# An antibody Fv against DNA polymerase beta subunit

A tryptophan on a strand is the landmark of this site on the DNA polymerase beta subunit from Thioalkalivibrio nitratireducens. Beside it runs a helix that mixes hydrophobic and acidic side chains. The binder is an antibody Fv, numbered sequentially along each chain. Every structure and binding outcome here comes from computation, not experiment.

Target sequence: MRNASTIDPHTRSALAAFEPLVRKRYGAHFAGMVLFGSRARGDHRPDSDADVAIFIDATDDPIREQMDIAEDAYQVFLDTGVLIQPWVFTGRPDAPCASPAEGLLNAVEEEGLLF

Starting design: VH: QVQLPESGPRLVKPSETLSLTCSVSGESINKPLDVWTWIRQHPGKGLEWIGNILVNGLKSYSPSLKTRLTISIDTSKNQFYLRLNSATAADTAVYYCARMIPVRGPGGHLLLAIDVWGQGTTVTVSS VL: DIVMTQSPLSLPVTPGEPASISCRSSQSLEYRGRYYTVDWYLQKPGQSPQLLIYLMSKRASGVPDRFSGSGSGTYFTLKISRVEAEDVGVYYCMQTVHYPDTFGQGTKVEIK

The two are predicted to dock like this:
């Protein structure tokens, strides 16, 4: 995966606001975050969502995790004007668990930017 | 207008697998925060939540069913599925698929509400 | 598991009069020190359930203003200010705050 230094300033600002919220939520269970989609490719519109994969190593209530992270993303939108679209996965960015969302995981692997 | 027709065999023999399909029409199933849900209603009884799935593969199963239960999703077909192994007469019910959507409560919190129900399909487990 | 207990289980009503259904949870439905919520569904005879009230007090689209919801903590109420014939059916409360999701046992409303 590529470095965050290729990300435009608006997207970087939103990711910088988002990452601490996610790290605080998961602590030691946090396994990584990856920007993908149009803002990672650089072909986004100003109003495009910022697609972010969040990897956590374990959870007892995974649907709640998705909702909680979506709340964090909404706060970032209020603060920065960039709407983050979170996608929760289990595992690590370099060894994700199998998922029916395999197309999303392929996009994360092919175009993802670690930040 | 979203519709959620359920399909599958109406009669299942004991010990066999109960399998149902929910076909989503009028909207794409491929949305990150929509929660796809199975619920059942036993004859003359109330509603029982079976389980949830998100398009990213995250699942949540009723504790009483989880050892026999698989819920899966296929975004290319715009469908999600219920499989309940080792069926018994106690599994005889009307089965509903449903969509839960996030709704924003006070303080900006996301909570879930069921906004669309399927028509229901009756499955009888009998010799 | 959170048990949702509805009262009454059977509610015969006279059209034009008010009706009230309660739902009590076995634990507080507080989420992260924040607000509480239950949802209410109506299953009319021969139909699938339909959403009436979400977030404790918000009416779903197309739901008449004679329906209102309130509550806090472990006690929640659905009120119908003037019952109409079309309001017959079974009313369910539901919580999705704590895994696993659970319904109340239902309240059958019928014309007496």
């Amino acid at each position: 995966m590529r470095n965050a230094s290729t990300i435009d300033p608006h997207t970087r600002s939103a990711l910088a606001a988002f990452e601490p919220l996610v790290r605080k939520r998961y602590g030691a269970h946090f396994a990584g975050m990856v920007l993908f989609g149009s803002r990672a490719r650089g072909d986004h519109r100003p109003d495009s969502d910022a697609d972010v994969a969040i990897f956590i190593d374990a959870t007892d209530d995974p649907i709640r995790e998705q909702m909680d992270i979506a709340e964090d993303a909404y706060q970032v939108f209020l603060d920065t004007g960039v709407l983050i679209q979170p996608w929760v996965f289990t595992g690590r960015p370099d060894a994700p668990c199998a998922s029916p969302a395999e197309g999303l995981l392929n996009a994360v692997e092919e175009e993802g930017l670690l930040f | 207008q979203v519709q959620l027709p359920e399909s599958g065999p109406r009669l299942v023999k004991p010990s066999e697998t109960l399998s149902l399909t929910c076909s989503v029409s009028g909207e794409s199933i491929n949305k990150p925060l929509d929660v796809w849900t199975w619920i059942r209603q036993h004859p003359g009884k109330g509603l029982e939540w079976i389980g949830n799935i998100l398009v990213n593969g995250l699942k949540s199963y009723s504790p009483s069913l989880k050892t026999r239960l698989t819920i899966s999703i296929d975004t290319s077909k715009n469908q999600f599925y219920l499989r309940l192994n080792s069926a018994t007469a106690a599994d005889t019910a009307v089965y509903y698929c449903a969509r839960m959507i996030p709704v924003r409560g006070p303080g900006g919190h996301l909570l879930l509400a069921i906004d669309v129900w399927g028509q229901g399909t009756t499955v009888t487990v009998s010799s | 598991d959170i048990v949702m207990t509805q009262s009454p289980l059977s509610l015969p009503v006279t059209p034009g009069e008010p009706a009230s259904i309660s739902c009590r949870s076995s634990q507080s439905l507080e989420y992260r020190g924040r607000y509480y919520t239950v949802d209410w569904y109506l299953q009319k005879p021969g139909q699938s359930p339909q959403l009436l009230i979400y977030l404790m007090s918000k009416r779903a689209s197309g739901v008449p203003d004679r329906f209102s919801g309130s509550g806090s903590g472990t006690y929640f109420t659905l009120k119908i200010s003037r019952v109409e014939a079309e309001d017959v059916g079974v009313y369910y409360c539901m919580q999705t705050v704590h895994y696993p999701d659970t319904f109340g046992q239902g309240t059958k409303v019928e014309i007496k």

At the start, VH Pro32, Val55 and Asn56 lie against that tryptophan, target Trp87. On the target helix, Ile63 meets VH Val35, Asn52, Leu54 and Ser60, while Met67 meets VH Leu33 and Leu112. Each round modifies the best design so far, the incumbent. Binder residues carry a VH or VL label, and all others belong to the target.

## Round 1: VH Leu110→Pro + VL Glu30→Gly + VL Tyr31→His

The predicted binding call for these substitutions is a loss. VH Leu110, in CDR-H3, rests against Ala70 and Glu71 and hydrogen-bonds through its backbone to Arg64 and Glu71. Proline keeps only the Glu71 packing, and VH Leu33 also loses Met67.

Neither VL position has a steady contact before or after. Proline, which lacks an amide hydrogen and restricts the backbone, is therefore the likeliest cause, though it is not isolated. The starting design stays.

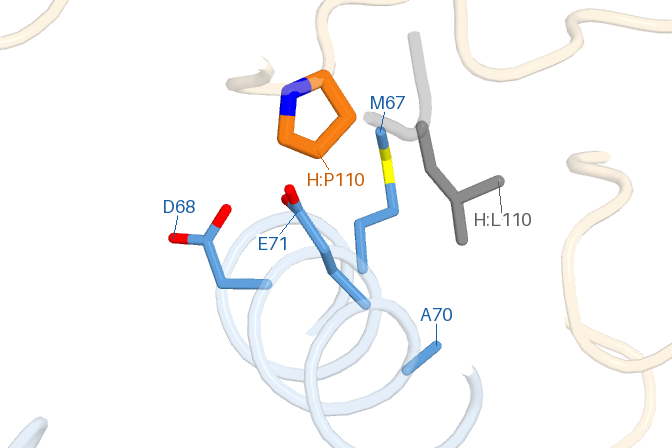
VH Leu110→Pro beside Met67, Asp68, Ala70 and Glu71, with the old side chain gray, the new one orange and target residues blue. In every panel, a dashed line is a polar contact in that particular model; the discussion ignores those that don't recur across predictions.

## Round 2: VH Pro102→Gly

The model suggests that this substitution leaves affinity about where it was. The CDR-H3 proline only grazes Met67, and glycine makes no lasting contact, so there seems to be little to lose. The incumbent is unchanged.

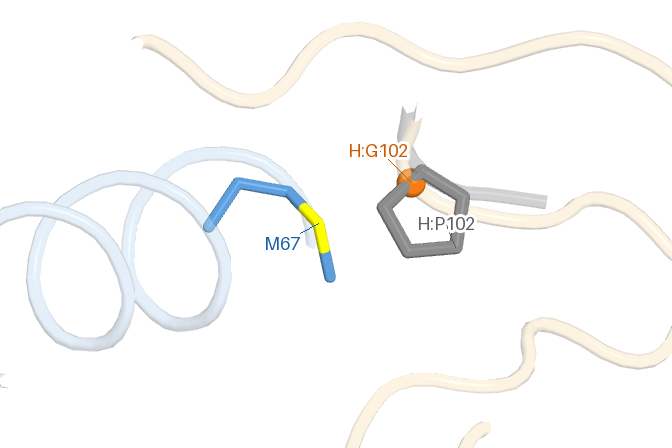
VH Pro102→Gly near target Met67.

## Round 3: VH Pro32→Ser + VL Arg32→Ser

The binder carrying this pair roughly matches the incumbent in predicted binding. VH Ser32 gives up the proline's packing against Gln85 and Trp87. VL Ser32 merely brushes Glu71, losing the arginine's salt bridge to Asp68 but also its closeness to the like-charged Arg25.

Elsewhere, VH Leu110 trades Glu71 for Met67, which VH Leu33 releases. Relief of repulsion may offset some losses, but the contacts do not fully explain the tie. Neither substitution is kept.

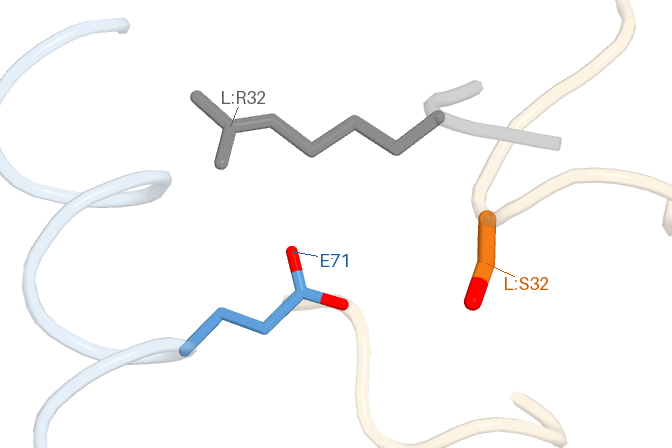
VL Arg32→Ser near target Glu71, with the old binder superimposed on the new pose.

## Round 4: VH Asn52→Lys + VH Leu54→Trp + VH Leu58→Met

Placed in the incumbent, this trio shifts predicted binding sharply for the worse. The original CDR-H2 residues cover Pro62, Ile63, Gln66 and Val88. The variant cannot be placed reliably on the target, so its contacts are unknown. Longer or bulkier side chains may crowd the surface around Ile63, but no single substitution can be blamed. All are dropped.

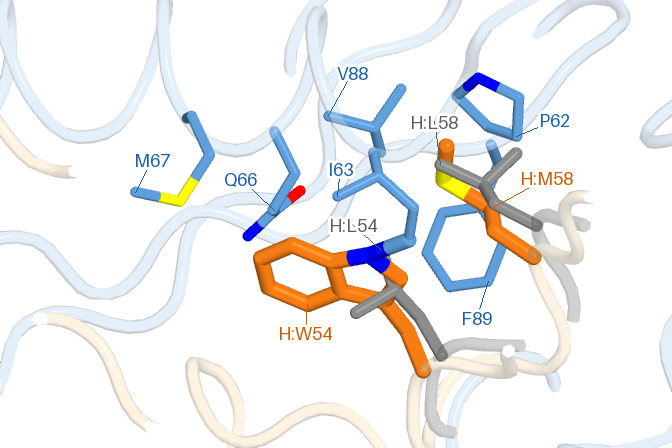
VH Leu58→Met + VH Leu54→Trp, with target Pro62, Ile63, Gln66, Met67, Val88 and Phe89.

## Round 5: VH Leu33→Tyr + VH Asn52→Leu + VH Leu58→Tyr

The computed verdict on this set is a large loss. In the incumbent, VH Leu33 lies across Gln66, Met67 and Ala70, VH Asn52 meets Ile63, and VH Leu58 touches Pro62 and Val88. The variant yields no trustworthy binding geometry. Tyrosine's broad ring and polar tip may fit poorly where leucine sits, although the effects cannot be separated. The incumbent stands.

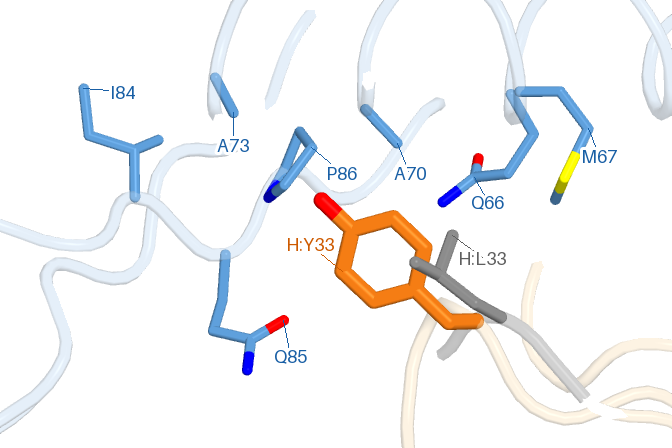
VH Leu33→Tyr among target residues including Gln66, Met67, Ala70 and Pro86.

## Round 6: VH Arg104→Leu + VL Tyr31→Lys

Modelled affinity stays about level with this pair. VH Arg104 leans on Tyr74 and leucine does not, which suggests that the contact contributes little. At VL 31, neither tyrosine nor lysine engages the target steadily. The pair is not carried forward.

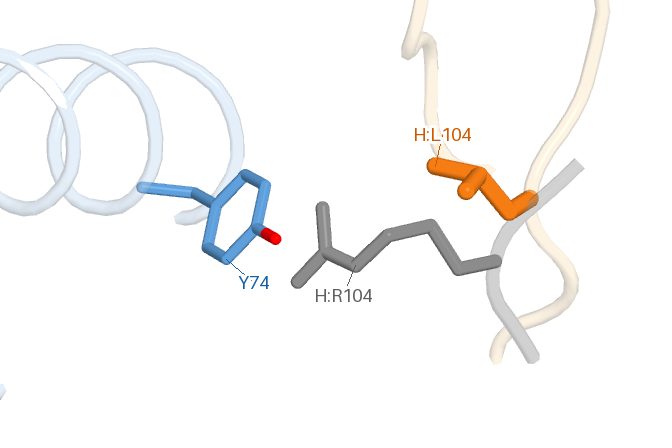
VH Arg104→Leu near target Tyr74.

## Round 7: VL Tyr31→Arg + VL Tyr35→Phe

With these CDR-L1 substitutions, the binder is predicted to outperform the incumbent. Where tyrosine has no steady partner, VL Arg31 forms salt bridges with Glu65 and Asp68 and lies against Arg64 and Asp68. Its broad guanidinium group can span neighboring carboxylates, which plausibly outweighs the like charge of Arg64. VL 35 has no stable contact in either form.

The surroundings adjust too. VL Tyr36 replaces VH His109 as a hydrogen-bond partner of Glu71, the VH Pro32 backbone bonds to Gln66, VH Leu110 reaches Met67, and VL Thr96 loses its backbone bond to Arg64. The contacts point to the arginine, but this round does not isolate it. Both substitutions enter the incumbent.

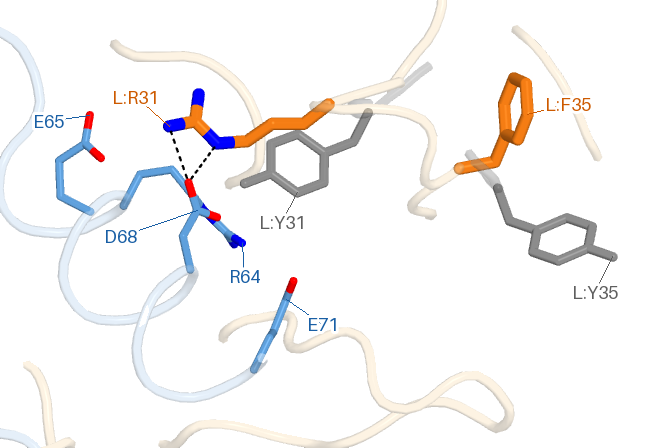
VL Tyr31→Arg + VL Tyr35→Phe, with target Arg64, Glu65, Asp68 and Glu71.

## Round 8: VH Asn30→Phe

Added to the incumbent, this substitution shifts predicted binding favorably. The CDR-H1 asparagine scarcely reaches Trp87, whereas phenylalanine settles against Trp87, Ala101 and Leu104. An aromatic ring suits this nonpolar patch, and burying it probably explains the gain. VH Phe30, the only change here, is kept.

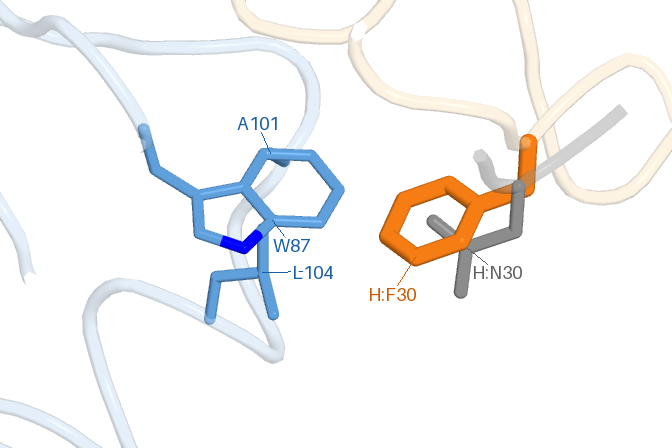
VH Asn30→Phe with target Trp87, Ala101 and Leu104.

## Round 9: VH Arg104→Lys + VH Leu112→Ala + VL Tyr99→Arg

The binding prediction for this trio is a loss. VH Lys104 and VH Ala112 retain only glancing contact with Tyr74 and Met67, respectively. VL Arg99, in CDR-L3, keeps the tyrosine's contact with Asp61 but brings positive charge close to Arg64.

VH Pro102 now meets Met67, and VH His109 takes the Glu71 hydrogen bond back from VL Tyr36. Thinner hydrophobic packing and charge repulsion are both plausible causes. None of the substitutions is retained.

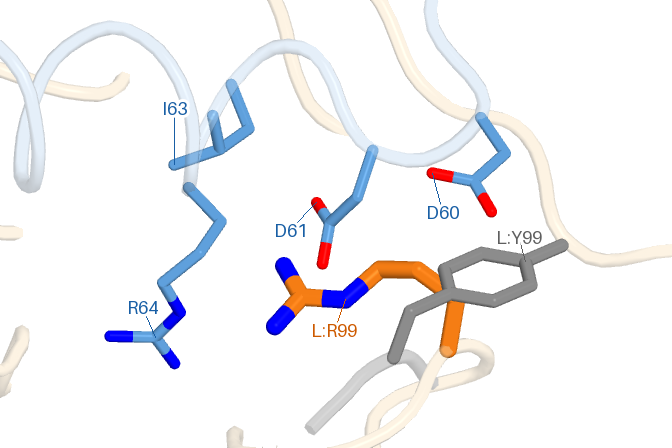
VL Tyr99→Arg with target Asp60, Asp61, Ile63 and Arg64.

## Round 10: VH Leu110→Pro + VL Tyr99→Arg

The model puts affinity far lower with this pair. VH Pro110 still touches Met67 and Glu71, but the backbone hydrogen bonds to Arg64 and Glu71 disappear again. VL Arg99 hardly reaches Asp61, on which the tyrosine rests. The neighbors rearrange as in round 9.

Each substitution has now appeared in two losing combinations, never alone. The repeated loss of backbone bonds suggests that the main chain at VH 110 matters. The round 8 design remains the incumbent.

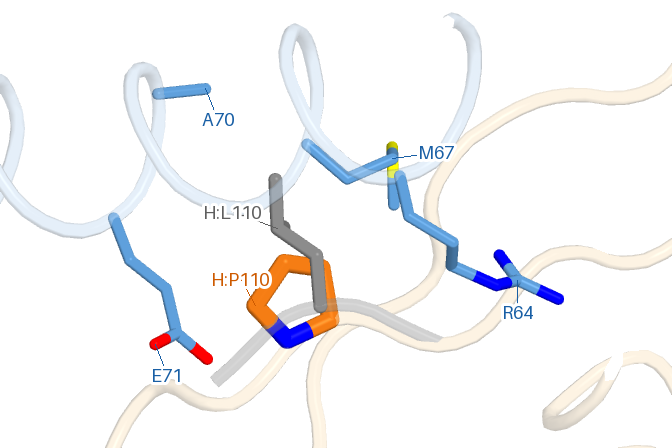
VH Leu110→Pro with target Arg64, Met67, Ala70 and Glu71.

## Round 11: VH Pro32→Asn + VH Ser60→Thr

This variant is expected to bind about as well as the incumbent. VH Asn32 loses the proline's hold on Gln85 and Trp87 and finds no steady replacement. VH Thr60 rests on Asp61, where serine only skims Ile63. VH Asn52 also leaves Ile63, and VH Asn56 loses its backbone bond to Ser99. The contacts alone do not explain why these losses cost so little. The pair is set aside.

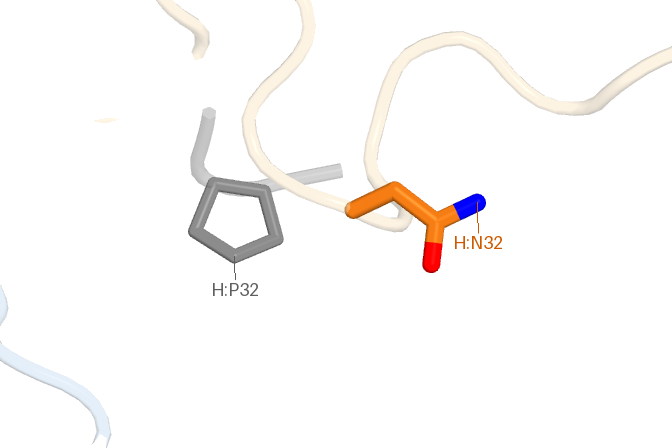
VH Pro32→Asn, with the old binder overlaid on the new pose and no target residue near enough to draw.

## Round 12: VH Asn52→Ser + VH Gly57→Leu

Introduced into the incumbent, this pair leaves computed binding essentially unchanged. The shorter VH Ser52 loosens contact with Ile63, which VH Ser60 picks up. VH Leu57 lies against Ser99 and Ala101, where glycine just brushes Ser99 and Pro100, but the VH Asn56 backbone bond to Ser99 is lost. Gains and losses may cancel, and the incumbent stays.

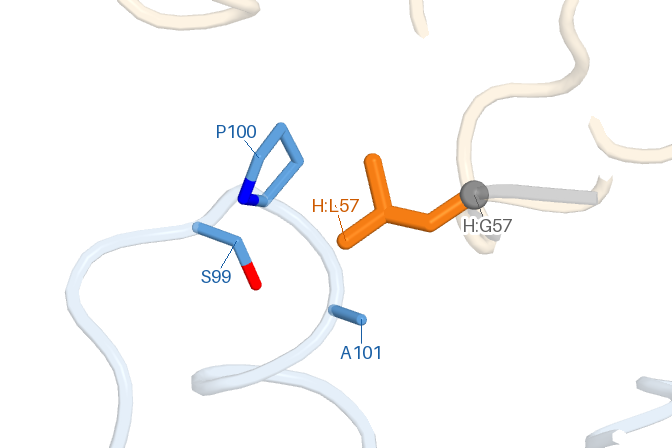
VH Gly57→Leu with target Ser99, Pro100 and Ala101.

## Round 13: VH Ser60→Thr

The predicted call for this substitution alone is no real change. Threonine exchanges serine's faint contact with Ile63 for packing against Pro62. Its extra methyl group is apparently accommodated with little benefit, and it is not adopted here.

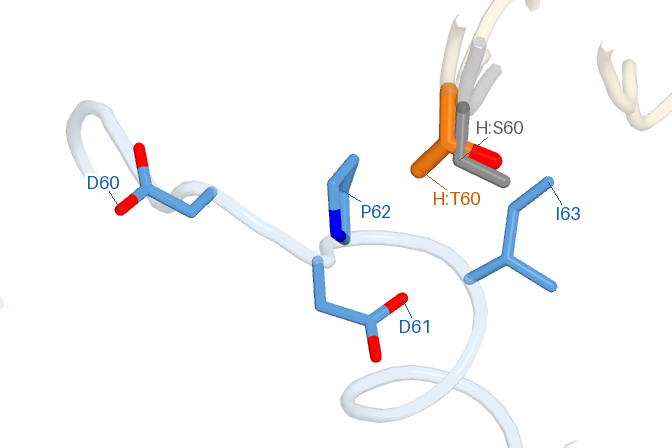
VH Ser60→Thr with target Asp60, Asp61, Pro62 and Ile63.

## Round 14: VL Arg31→Tyr

The model suggests that this reversion lowers affinity. Tyrosine now hydrogen-bonds to Asp68 and Glu71, but it cannot form the arginine's salt bridges to Glu65 and Asp68. Glu71 also loses VL Arg34 and VL Tyr36 while regaining VH His109, and Arg64 bonds to the backbone of VL Thr96 instead of VH Leu110.

Because VL Phe35 stays in place, this comparison isolates the value of VL Arg31, which is retained. Lysine makes no steady contact here in round 6, so arginine's reach and shape probably matter along with its charge.

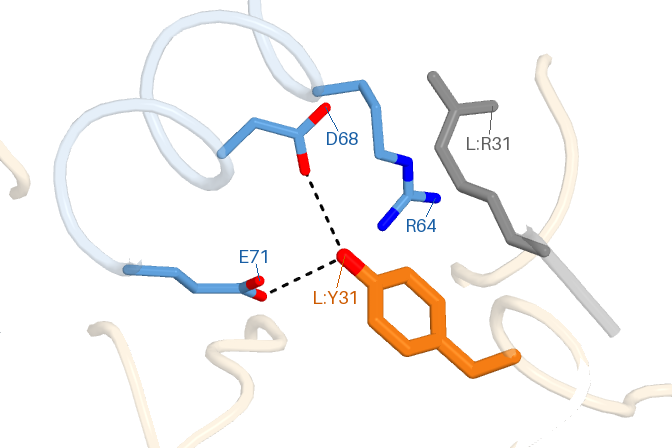
VL Arg31→Tyr with target Arg64, Asp68 and Glu71, the old binder superimposed on the new pose.

## Round 15: VH Pro32→Asn + VH Leu54→Gly + VH Ser60→Thr

The binder carrying this trio outperforms the incumbent in predicted binding. Where proline simply lies against Gln85 and Trp87, VH Asn32 keeps the Trp87 contact and hydrogen-bonds to Gln85 and the backbone of Pro86. VH Thr60 trades serine's light touch on Ile63 for packing and a hydrogen bond with Asp61. VH Gly54 gives up leucine's packing on Ile63 and Gln66, and VH Leu58 now reaches Gln66. VH Asn52 loses Ile63, and VH Leu110 loses Met67.

Round 11 tests the same asparagine and threonine in the same incumbent without a gain, so glycine makes the difference in this combination. Removing the leucine side chain may let the loops settle where both polar residues can bond. Glycine alone is untested. All three substitutions are kept.

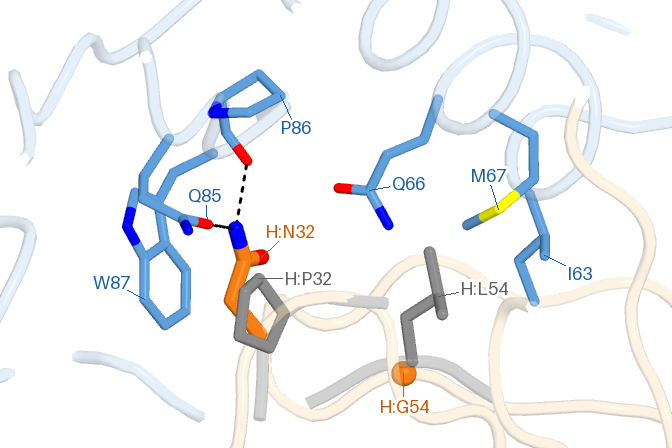
VH Pro32→Asn + VH Leu54→Gly, with target Ile63, Gln66, Met67, Gln85, Pro86 and Trp87.

## The final design

The best design overall carries VH Asn30→Phe + VH Pro32→Asn + VH Leu54→Gly + VH Ser60→Thr + VL Tyr31→Arg + VL Tyr35→Phe. It is predicted to bind far better than the start, and its interface is modelled with confidence.

Final sequence: VH: QVQLPESGPRLVKPSETLSLTCSVSGESIFKNLDVWTWIRQHPGKGLEWIGNIGVNGLKTYSPSLKTRLTISIDTSKNQFYLRLNSATAADTAVYYCARMIPVRGPGGHLLLAIDVWGQGTTVTVSS VL: DIVMTQSPLSLPVTPGEPASISCRSSQSLERRGRFYTVDWYLQKPGQSPQLLIYLMSKRASGVPDRFSGSGSGTYFTLKISRVEAEDVGVYYCMQTVHYPDTFGQGTKVEIK

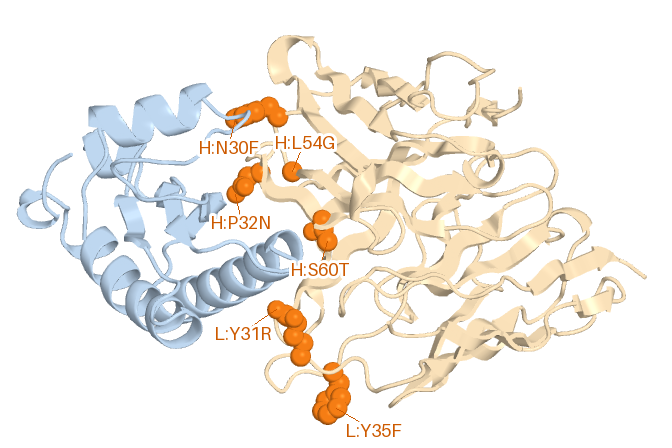
The final complex, with the target pale blue, the binder pale orange and side chains that differ from the start as orange spheres.

## What this target wants from a binder

The predictions most clearly favor an aromatic ring, phenylalanine, at VH 30 against Trp87, Ala101 and Leu104, and arginine at VL 31 facing Glu65 and Asp68. VL Arg32 and VL Arg34 extend the charge pairing along the acidic helix, although their individual value is not established.

The predictions also favor small hydrogen-bonding side chains, VH Asn32 and VH Thr60, when glycine at VH 54 accompanies them. Leucines at VH 33, 58 and 112 supply nonpolar packing around Pro62, Met67, Ala70 and Val88, while VH Asn56 and the backbone of VH Leu110 supply hydrogen bonds. VH 102 and 104 appear more tolerant of change.

The predictions argue against proline at VH 110, added bulk across VH 33, 52, 54 and 58, a shortened side chain at VH 112, and arginine at VL 99 near Arg64. Each of these cautions comes from combined substitutions, so the blame on any one position remains an inference.